# Mutating a minibinder against L-fucose mutarotase

Target, L-fucose mutarotase from Actinomycetes (possibly one domain of it): MLLHTLLHPPLLAALAASGHGGQLLLADGNYPATTIRPPHAEVIHLNLSPGVVDIDTVLRGVLDTVPLESAVLMRSPDGAAVPAHDSYRALLGPGVEVTEAERFDFYDLVRSPSVATVVATADTRICANLLITIGVRTPST

Starting binder, 66 residues: GPEEALRKKLRIFAKEYKSWVERRGLEPENEEAFQEVVQLAADSGYLSRETLNENRDFILEVVAAN

Predicted structure:
């Protein structure tokens, strides 16, 4: 077993192959991963049963593996607060630029050629989708 | 009821459609813009293309009212 928090071989390979500006969608259980993604994007299934696994668990593993520079949150269609977003802001910290997109704008962002990977999770939270962008590893680290 | 649930979904669609076209500098009546967002909604399973096209006038009325 690896001495690392992220163990999933396909996801480790996807992160290792990604570079600066490469994007991943961490999709909630309701996200239409088969229809709304770029055709070249790999879909990695981490959806065993409801909540196993959630996006916070995946995000923690990603943060231990690659630097992030930005993230996009999906606004709810009716403007309601999305509790998952508070968790993401706390995990990402102040060094990551966080923006929000309306639902259909979010779908357009996920169709970008820069999106190489869709991680299909079993997160049961509504509008919990998170689009992340890989940043630069600095030489002093 | 079913008709009220549909009208609620159509109003939500109209607000999101308005934001989508405004960000792109497009008019809400632009047919290509309407069909693009209709396709996004259909691909997401939110509403069918047929339902959205049948209610185009109502959607545009909601956009104009907001």
């Amino acid at each position: 077993m690896l001495l690392h928090t992220l163990l999933h071989p396909p996801l480790l390979a996807a992160l290792a192959a990604s570079g600066h500006g490469g994007q991943l969608l961490l999709a909630d259980g309701n996200y239409p991963a088969t229809t709304i993604r770029p055709p070249h994007a790999e879909v990695i299934h981490l959806n065993l049963s409801p909540g196993v696994v959630d996006i916070d668990t995946v995000l923690r593993g990603v943060l231990d593996t690659v630097p992030l520079e930005s993230a996009v949150l999906m606004r709810s269609p009716d403007g309601a607060a999305v509790p998952a977003h508070d968790s993401y802001r706390a995990l990402l910290g102040p060094g990551v630029e966080v923006t929000e997109a309306e639902r259909f704008d979010f779908y357009d962002l996920v169709r970008s050629p820069s999106v190489a990977t869709v991680v299909a999770t079993a997160d049961t939270r509504i509008c919990a989708n998170l689009l992340i962008t890989i940043g630069v590893r600095t030489p002093s680290t | 009821g079913p008709e009220e649930a549909l009208r609620k979904k159509l109003r939500i669609f109209a607000k999101e459609y308005k934001s989508w076209v405004e960000r792109r500098g497009l008019e809400p009546e632009n047919e290509e813009a309407f069909q693009e967002v209709v396709q996004l909604a259909a691909d997401s399973g939110y509403l069918s293309r047929e339902t959205l096209n049948e209610n185009r006038d109502f959607i545009l009325e909601v956009v104009a009212a907001n």

The target site centers on a helical stretch bearing Arg103, Phe104, Asp105, Tyr107, Asp108 and Arg111, flanked by loop residues Pro32, Thr35, Ile36, Pro77, Asp78 and Glu102. The binder meets it mainly with its first two helices, surrounding the target's Phe104 with Phe13, Glu16, Trp20, Val37, Leu40 and Ala41.

All structures and binding effects here are computed, and none is measured. Each mutant is made from, and compared with, the best design so far, called the baseline.

## 1. S44D

The S44D variant brings a predicted gain in affinity. In the binder's second helix, Ser44 simply rests against the target's Tyr107. Aspartate keeps that contact, hydrogen-bonds to the tyrosine and forms a salt bridge with the target's Arg103.

Nearby, binder Leu40 picks up the target's Ile36 and Tyr107, while binder Asp43 loses a backbone hydrogen bond to target Thr35. A short carboxylate that can serve both an arginine and a tyrosine probably outweighs that loss. S44D enters the baseline.

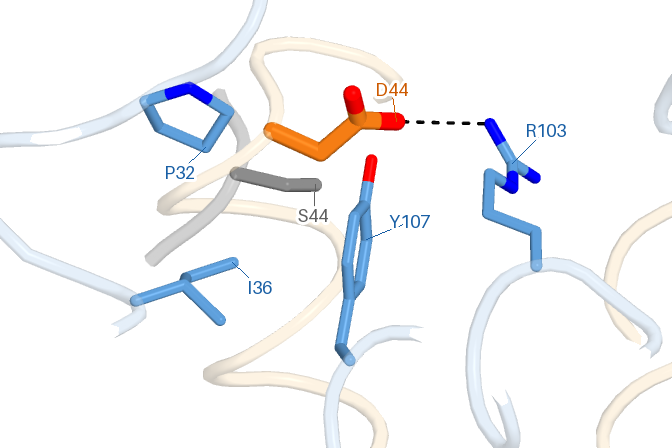
S44D near the target's Arg103 and Tyr107, with the old side chain in gray, the new one in orange and target residues in blue. Here and below, any dashes link polar atoms that lie close in one sampled model; the text counts only contacts that most of the models share.

## 2. S19N

One would expect S19N to bind more tightly than the baseline. Ser19, in the binder's first helix, hydrogen-bonds to the target's Glu102. Asparagine preserves the bond and also lies against the glutamate, so the benefit plausibly comes from a closer fit that retains the polar pairing. S19N is carried forward.

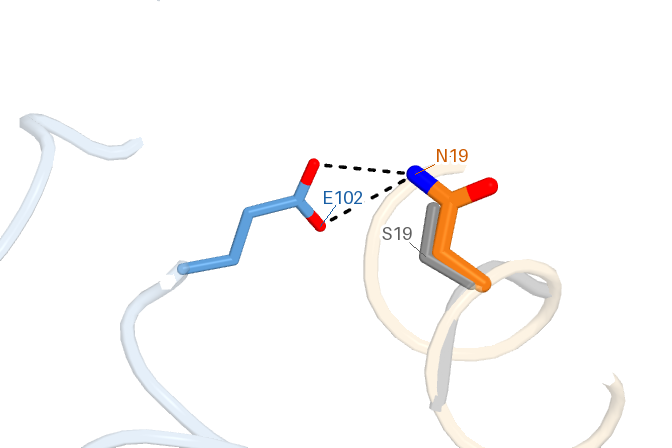
S19N beside the target's Glu102.

## 3. L40M/V63I

Consider L40M/V63I, which is predicted to improve binding. Binder Leu40, in the second helix, touches the target's Phe104 and Tyr107. The longer, flexible methionine holds these and reaches Arg111, while binder Asp44 gains contact with target Pro32. Position 63, in the binder's third helix, has no lasting target contact as either valine or isoleucine.

The contacts point toward methionine, but the two mutations are not tested apart, so neither can take the credit. Both join the baseline.

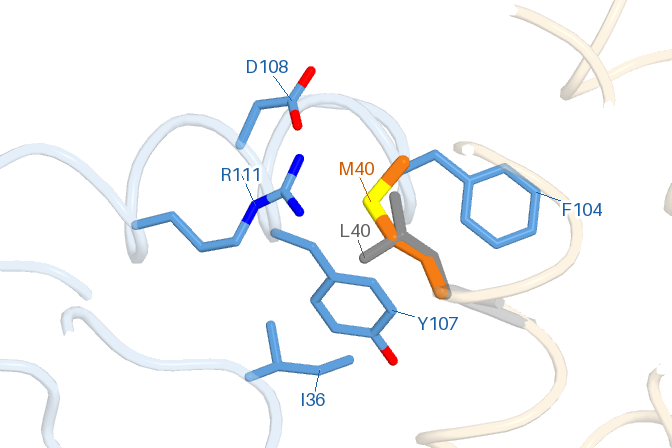
L40M among the target's Phe104, Tyr107 and Arg111.

## 4. N30D

With N30D, modelled binding is about the same as the baseline's. This binder loop position does not engage the target before or after, so the new charge has no evident partner. Binder Ile12 gains a contact with target Asp78, to no apparent benefit. The mutation is not kept.

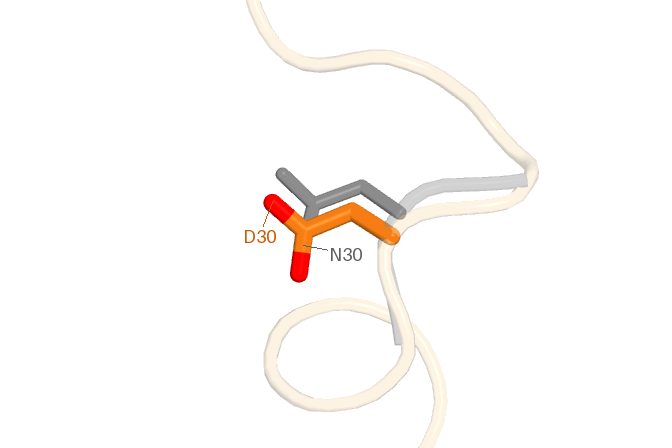
N30D, with no target residue close enough to draw.

## 5. Y46E

For Y46E, the prediction is a loss of affinity. Tyr46, in a binder loop, leans against the target's Arg103, and glutamate replaces this with a salt bridge. Binder Asp44 loses target Pro32, while binder Ile12 and Arg23 gain packing with target Asp78 and Asp105, respectively.

Opposite charges look attractive, but Arg103 already pairs with the binder's Glu16 and Asp44. Another acid may offer less than a broad aromatic face against the arginine. Tyr46 stays.

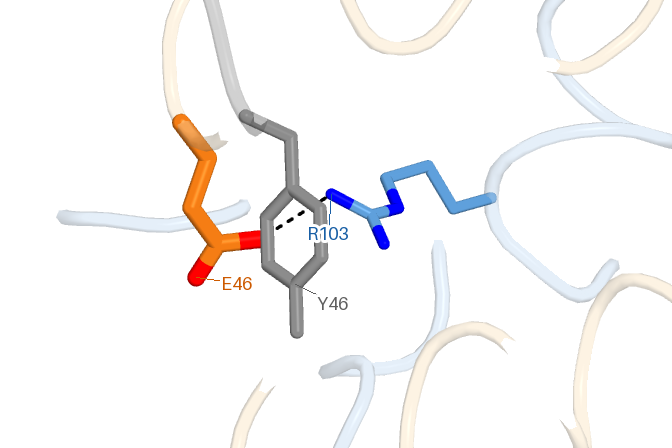
Y46E next to the target's Arg103.

## 6. E16D/D44L

The E16D/D44L mutant is expected to bind far more weakly. In the baseline, Glu16 of the binder's first helix touches the target's Pro77, Arg103 and Phe104 and forms a salt bridge with Arg103. Binder Asp44 pairs with the same arginine and hydrogen-bonds to target Tyr107.

No reliable placement emerges for the mutant, so its contacts are unknown. Shortening one acid and making the other hydrophobic could leave Arg103 without its partners, though the blame cannot be divided. Both mutations are dropped.

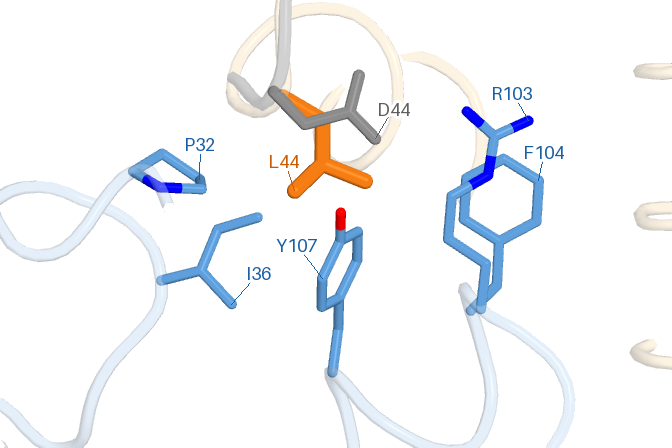
D44L, with the variant laid onto the earlier design's pose, near the target's Arg103 and Tyr107.

## 7. L26K/E54A

Now take L26K/E54A, which leaves predicted binding essentially alone. Binder position 26 lies in a loop and position 54 in the third helix. Neither holds a contact with the target before or after, which probably explains why these changes in charge matter so little. The baseline stands.

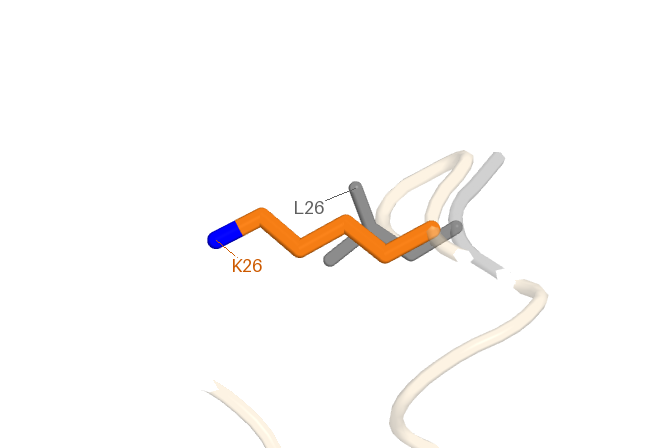
L26K, with no target residue within drawing range.

## 8. N19L/Y46K

As for N19L/Y46K, it binds far more loosely in the model. Leucine at binder position 19 still touches the target's Glu102 but cannot hydrogen-bond to it. Lysine at position 46 replaces the ring against target Arg103 with a nearby positive charge. Binder Arg23 also loses its salt bridge to target Glu102, and binder Asp44 its contact with target Pro32.

Lost polar bonds and charge repulsion could both contribute. Neither mutation is retained.

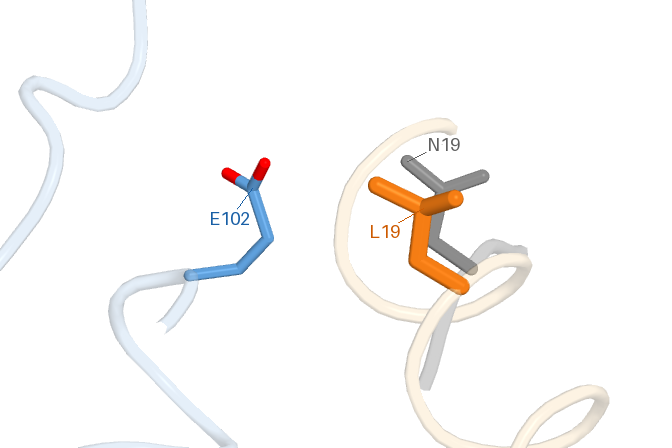
N19L beside the target's Glu102.

## 9. E54A

E54A alone gives a predicted affinity on par with the baseline. Neither glutamate nor alanine at this position in the binder's third helix engages the target, suggesting that the acid contributes little to binding. The mutation is set aside.

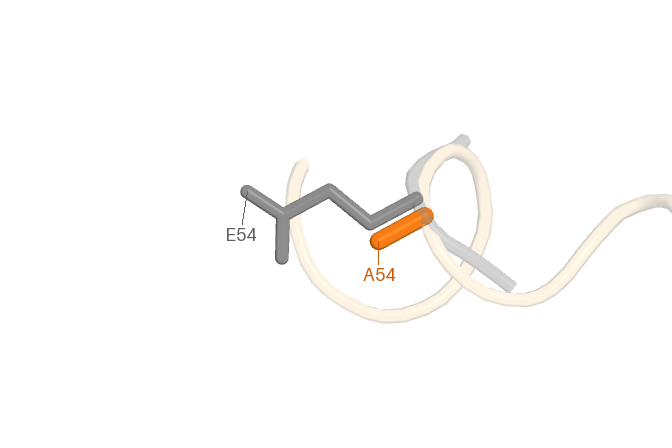
E54A, with no target residue near enough to show.

## 10. R24Q/D43T

One would expect R24Q/D43T to bind much more weakly than the baseline. Arg24, in the binder's first helix, forms salt bridges with the target's Asp105 and Asp108, whereas neutral glutamine only grazes Asp108. In the second helix, threonine at position 43 keeps the aspartate's contact with target Ile36 but trades Thr35 for Pro32.

Losing the positive charge opposite an acidic patch is the likelier cause, although this pair cannot establish it. Both mutations are discarded.

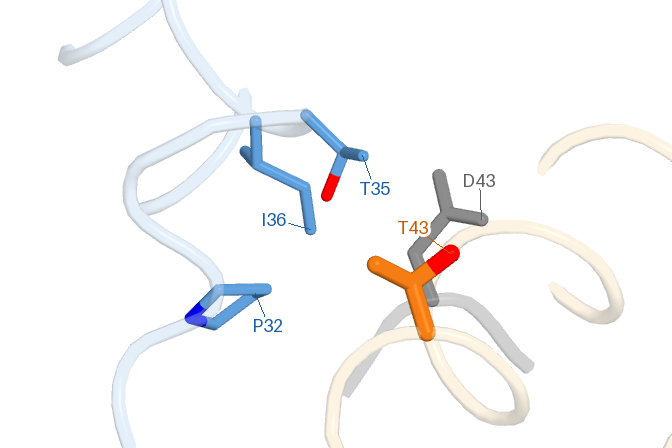
D43T near the target's Pro32, Thr35 and Ile36.

## 11. K8Q

Consider K8Q, which makes little difference to computed binding. Although position 8 belongs to the binder's first helix, neither lysine nor glutamine there stays in touch with the target. Removing this charge seems to cost the interface nothing. Lys8 remains.

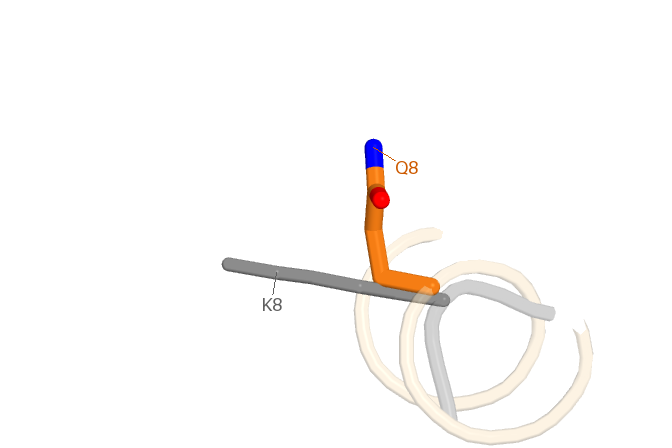
K8Q, with no target residue close enough to draw.

## 12. R24Y

With R24Y, the binder is predicted to hold the target far more loosely. Tyrosine hydrogen-bonds to the target's Asp108 but gives up the arginine's salt bridges to Asp105 and Asp108. The neighboring binder Arg23 gains packing with target Asp105 and loses its salt bridge to Glu102.

This time position 24 changes alone. Together with the glutamine mutant, it suggests that the acidic patch needs a positive charge, for which a neutral hydrogen bond is a poor substitute. Arg24 stays.

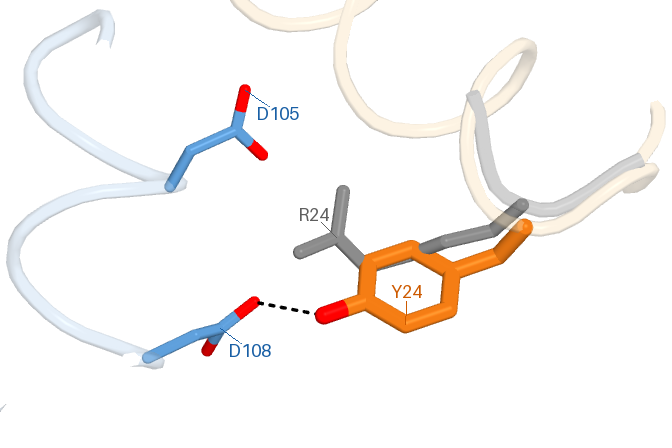
R24Y opposite the target's Asp105 and Asp108.

## 13. L26K

L26K on its own yields roughly unchanged predicted affinity. The binder loop residue has no persistent target contact as leucine or lysine. The contact between binder Ile12 and target Asp78 turns up again, but it accompanies both neutral and weaker mutants and so tells us little. The baseline is unchanged.

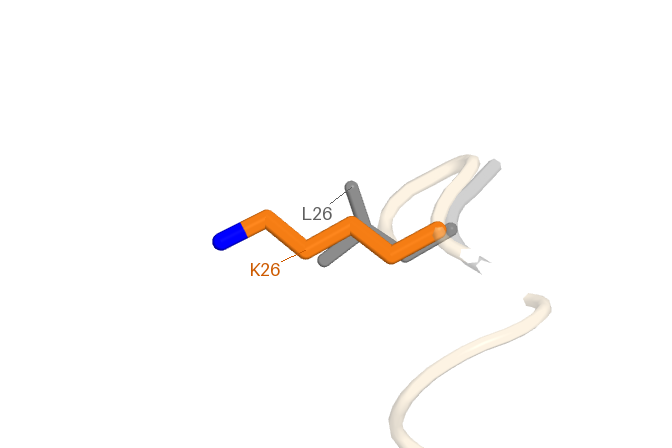
L26K, with no target residue near enough to show.

## 14. E36A/V37A

The expectation for E36A/V37A is weaker binding. Glu36, in the binder's second helix, sits close to the like-charged target Asp108 but also forms a salt bridge with Arg111. Alanine removes the possible repulsion and the attraction together. At binder position 37, alanine still touches target Phe104, with less hydrophobic surface than valine offers. Binder Asp43 also loses target Thr35.

The missing salt bridge, thinner packing or both could be responsible. Neither mutation is kept.

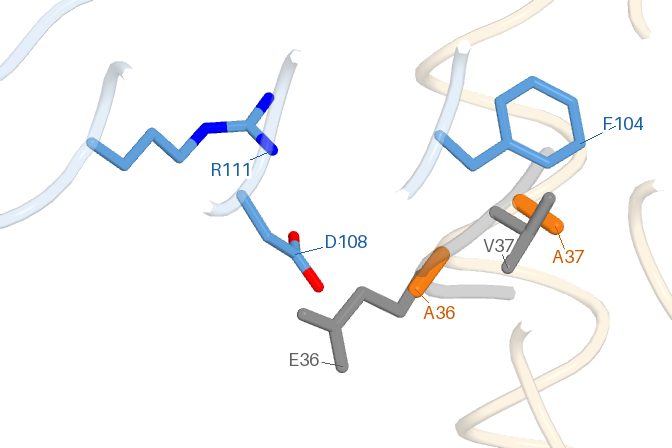
E36A and V37A near the target's Phe104, Asp108 and Arg111.

## 15. G1S

Next is G1S, which leaves modelled binding about where it was. The binder's first residue forms no lasting contact with the target as glycine or serine, so the added hydroxyl has no apparent role. Gly1 stays.

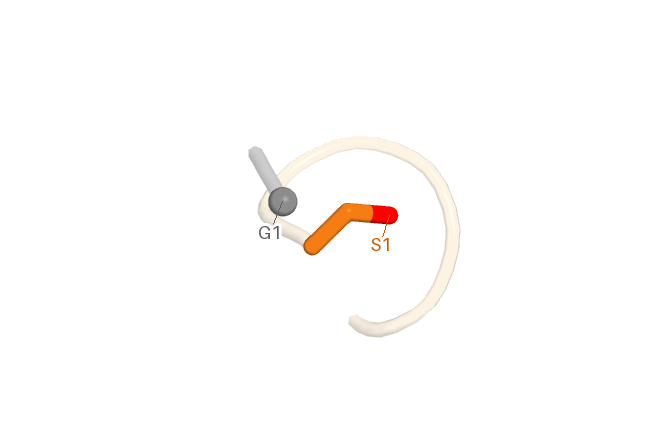
G1S, with no target residue within drawing range.

## 16. Y46H

As for Y46H, predicted binding is far looser. Histidine in this binder loop hydrogen-bonds to the target's Arg103 in place of the tyrosine's packing. As with glutamate, a new polar interaction fails to compensate, suggesting that the larger ring is what suits this arginine. The contacts alone do not explain why the loss is so large. Tyr46 is retained.

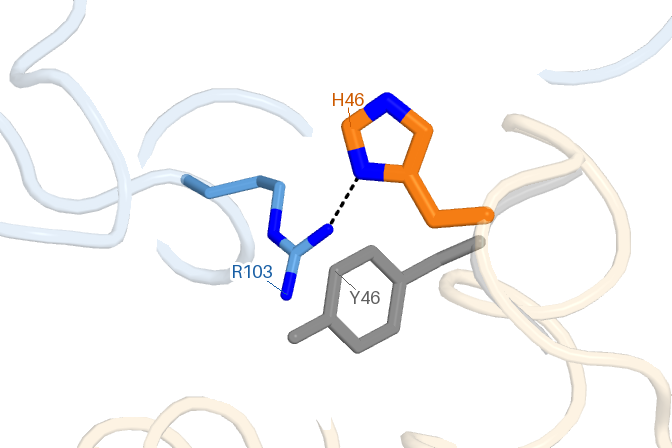
Y46H next to the target's Arg103.

## 17. N19K/M40W

The N19K/M40W variant shows a predicted loss of affinity. Binder Lys19 replaces the hydrogen bond to target Glu102 with a salt bridge. Binder Trp40 keeps methionine's contacts and adds the target's Ile36 and Asp108. However, binder Trp20 loses its hydrogen bond to Asp108, and binder Arg23 its salt bridge to Glu102. Binder Glu36 is also no longer close to Asp108.

Lysine may compete with Arg23, and the bulky tryptophan may disturb its neighbors, but their effects cannot be separated. Both are dropped.

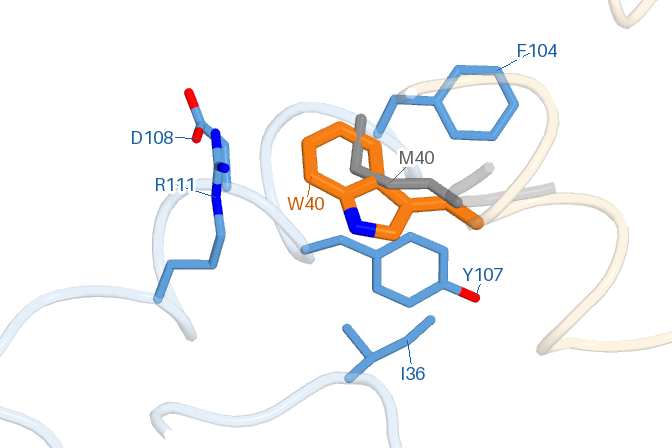
M40W among the target's Ile36, Phe104, Tyr107, Asp108 and Arg111.

## 18. E16D/R23E

One would expect E16D/R23E to bind far more weakly. Both positions lie in the binder's first helix, where Glu16 pairs with the target's Arg103 and Arg23 with its Glu102 and Asp105. The model cannot place this mutant with confidence.

Aspartate may be too short to reach Arg103, and glutamate at position 23 would set an acid against acids. E16D occurs in both mutants that cannot be placed, but never alone, so its share is uncertain. The baseline holds.

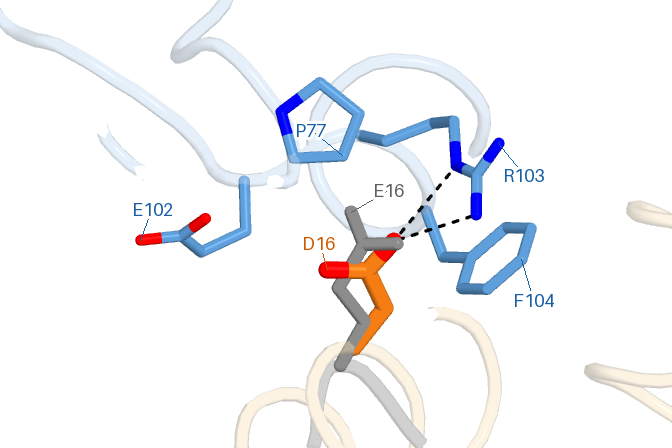
E16D near the target's Pro77, Arg103 and Phe104.

## What this target wants

The best design is the baseline reached with mutant 3, carrying S19N/L40M/S44D/V63I. It is predicted to bind far better than the starting design, with a confidently modelled interface.

Final binder: GPEEALRKKLRIFAKEYKNWVERRGLEPENEEAFQEVVQMAADDGYLSRETLNENRDFILEVIAAN

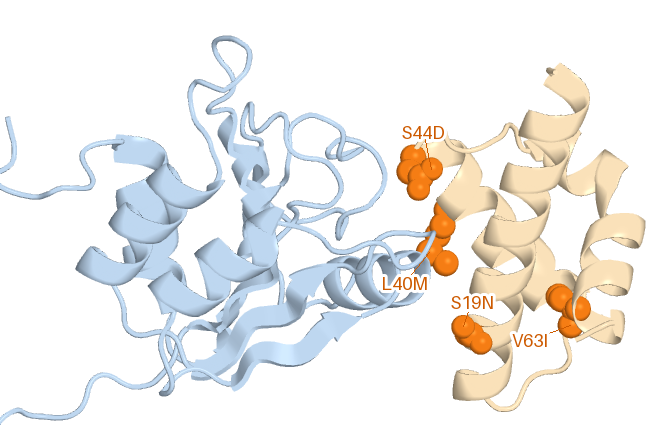
The final complex, with the target in pale blue, the binder in pale orange and the side chains that differ from the start as orange spheres.

The predictions favor a largely hydrophobic cradle for the target's Phe104, supplied here by binder Phe13, Trp20, Val37, Met40 and Ala41. Around the target's Arg103, they favor acids at binder positions 16 and 44 and tyrosine at 46, with Asp44 also bonding to target Tyr107.

Opposite the target's acidic Glu102, Asp105 and Asp108, they favor arginines at binder positions 23 and 24 and a hydrogen-bonding asparagine at 19. Support is most direct for Asn19, Arg24, Asp44 and Tyr46, where single mutations isolate the effect.

The predictions argue against neutralizing binder Arg24 or trading Tyr46 for a smaller polar or charged residue, even one that makes a new bond. Paired mutations also warn, less conclusively, against shortening Glu16, reversing the charge at 23, trimming Glu36 and Val37, or putting tryptophan at 40. The changes tried away from the interface, at binder positions 1, 8, 26, 30 and 54, leave predicted binding about the same.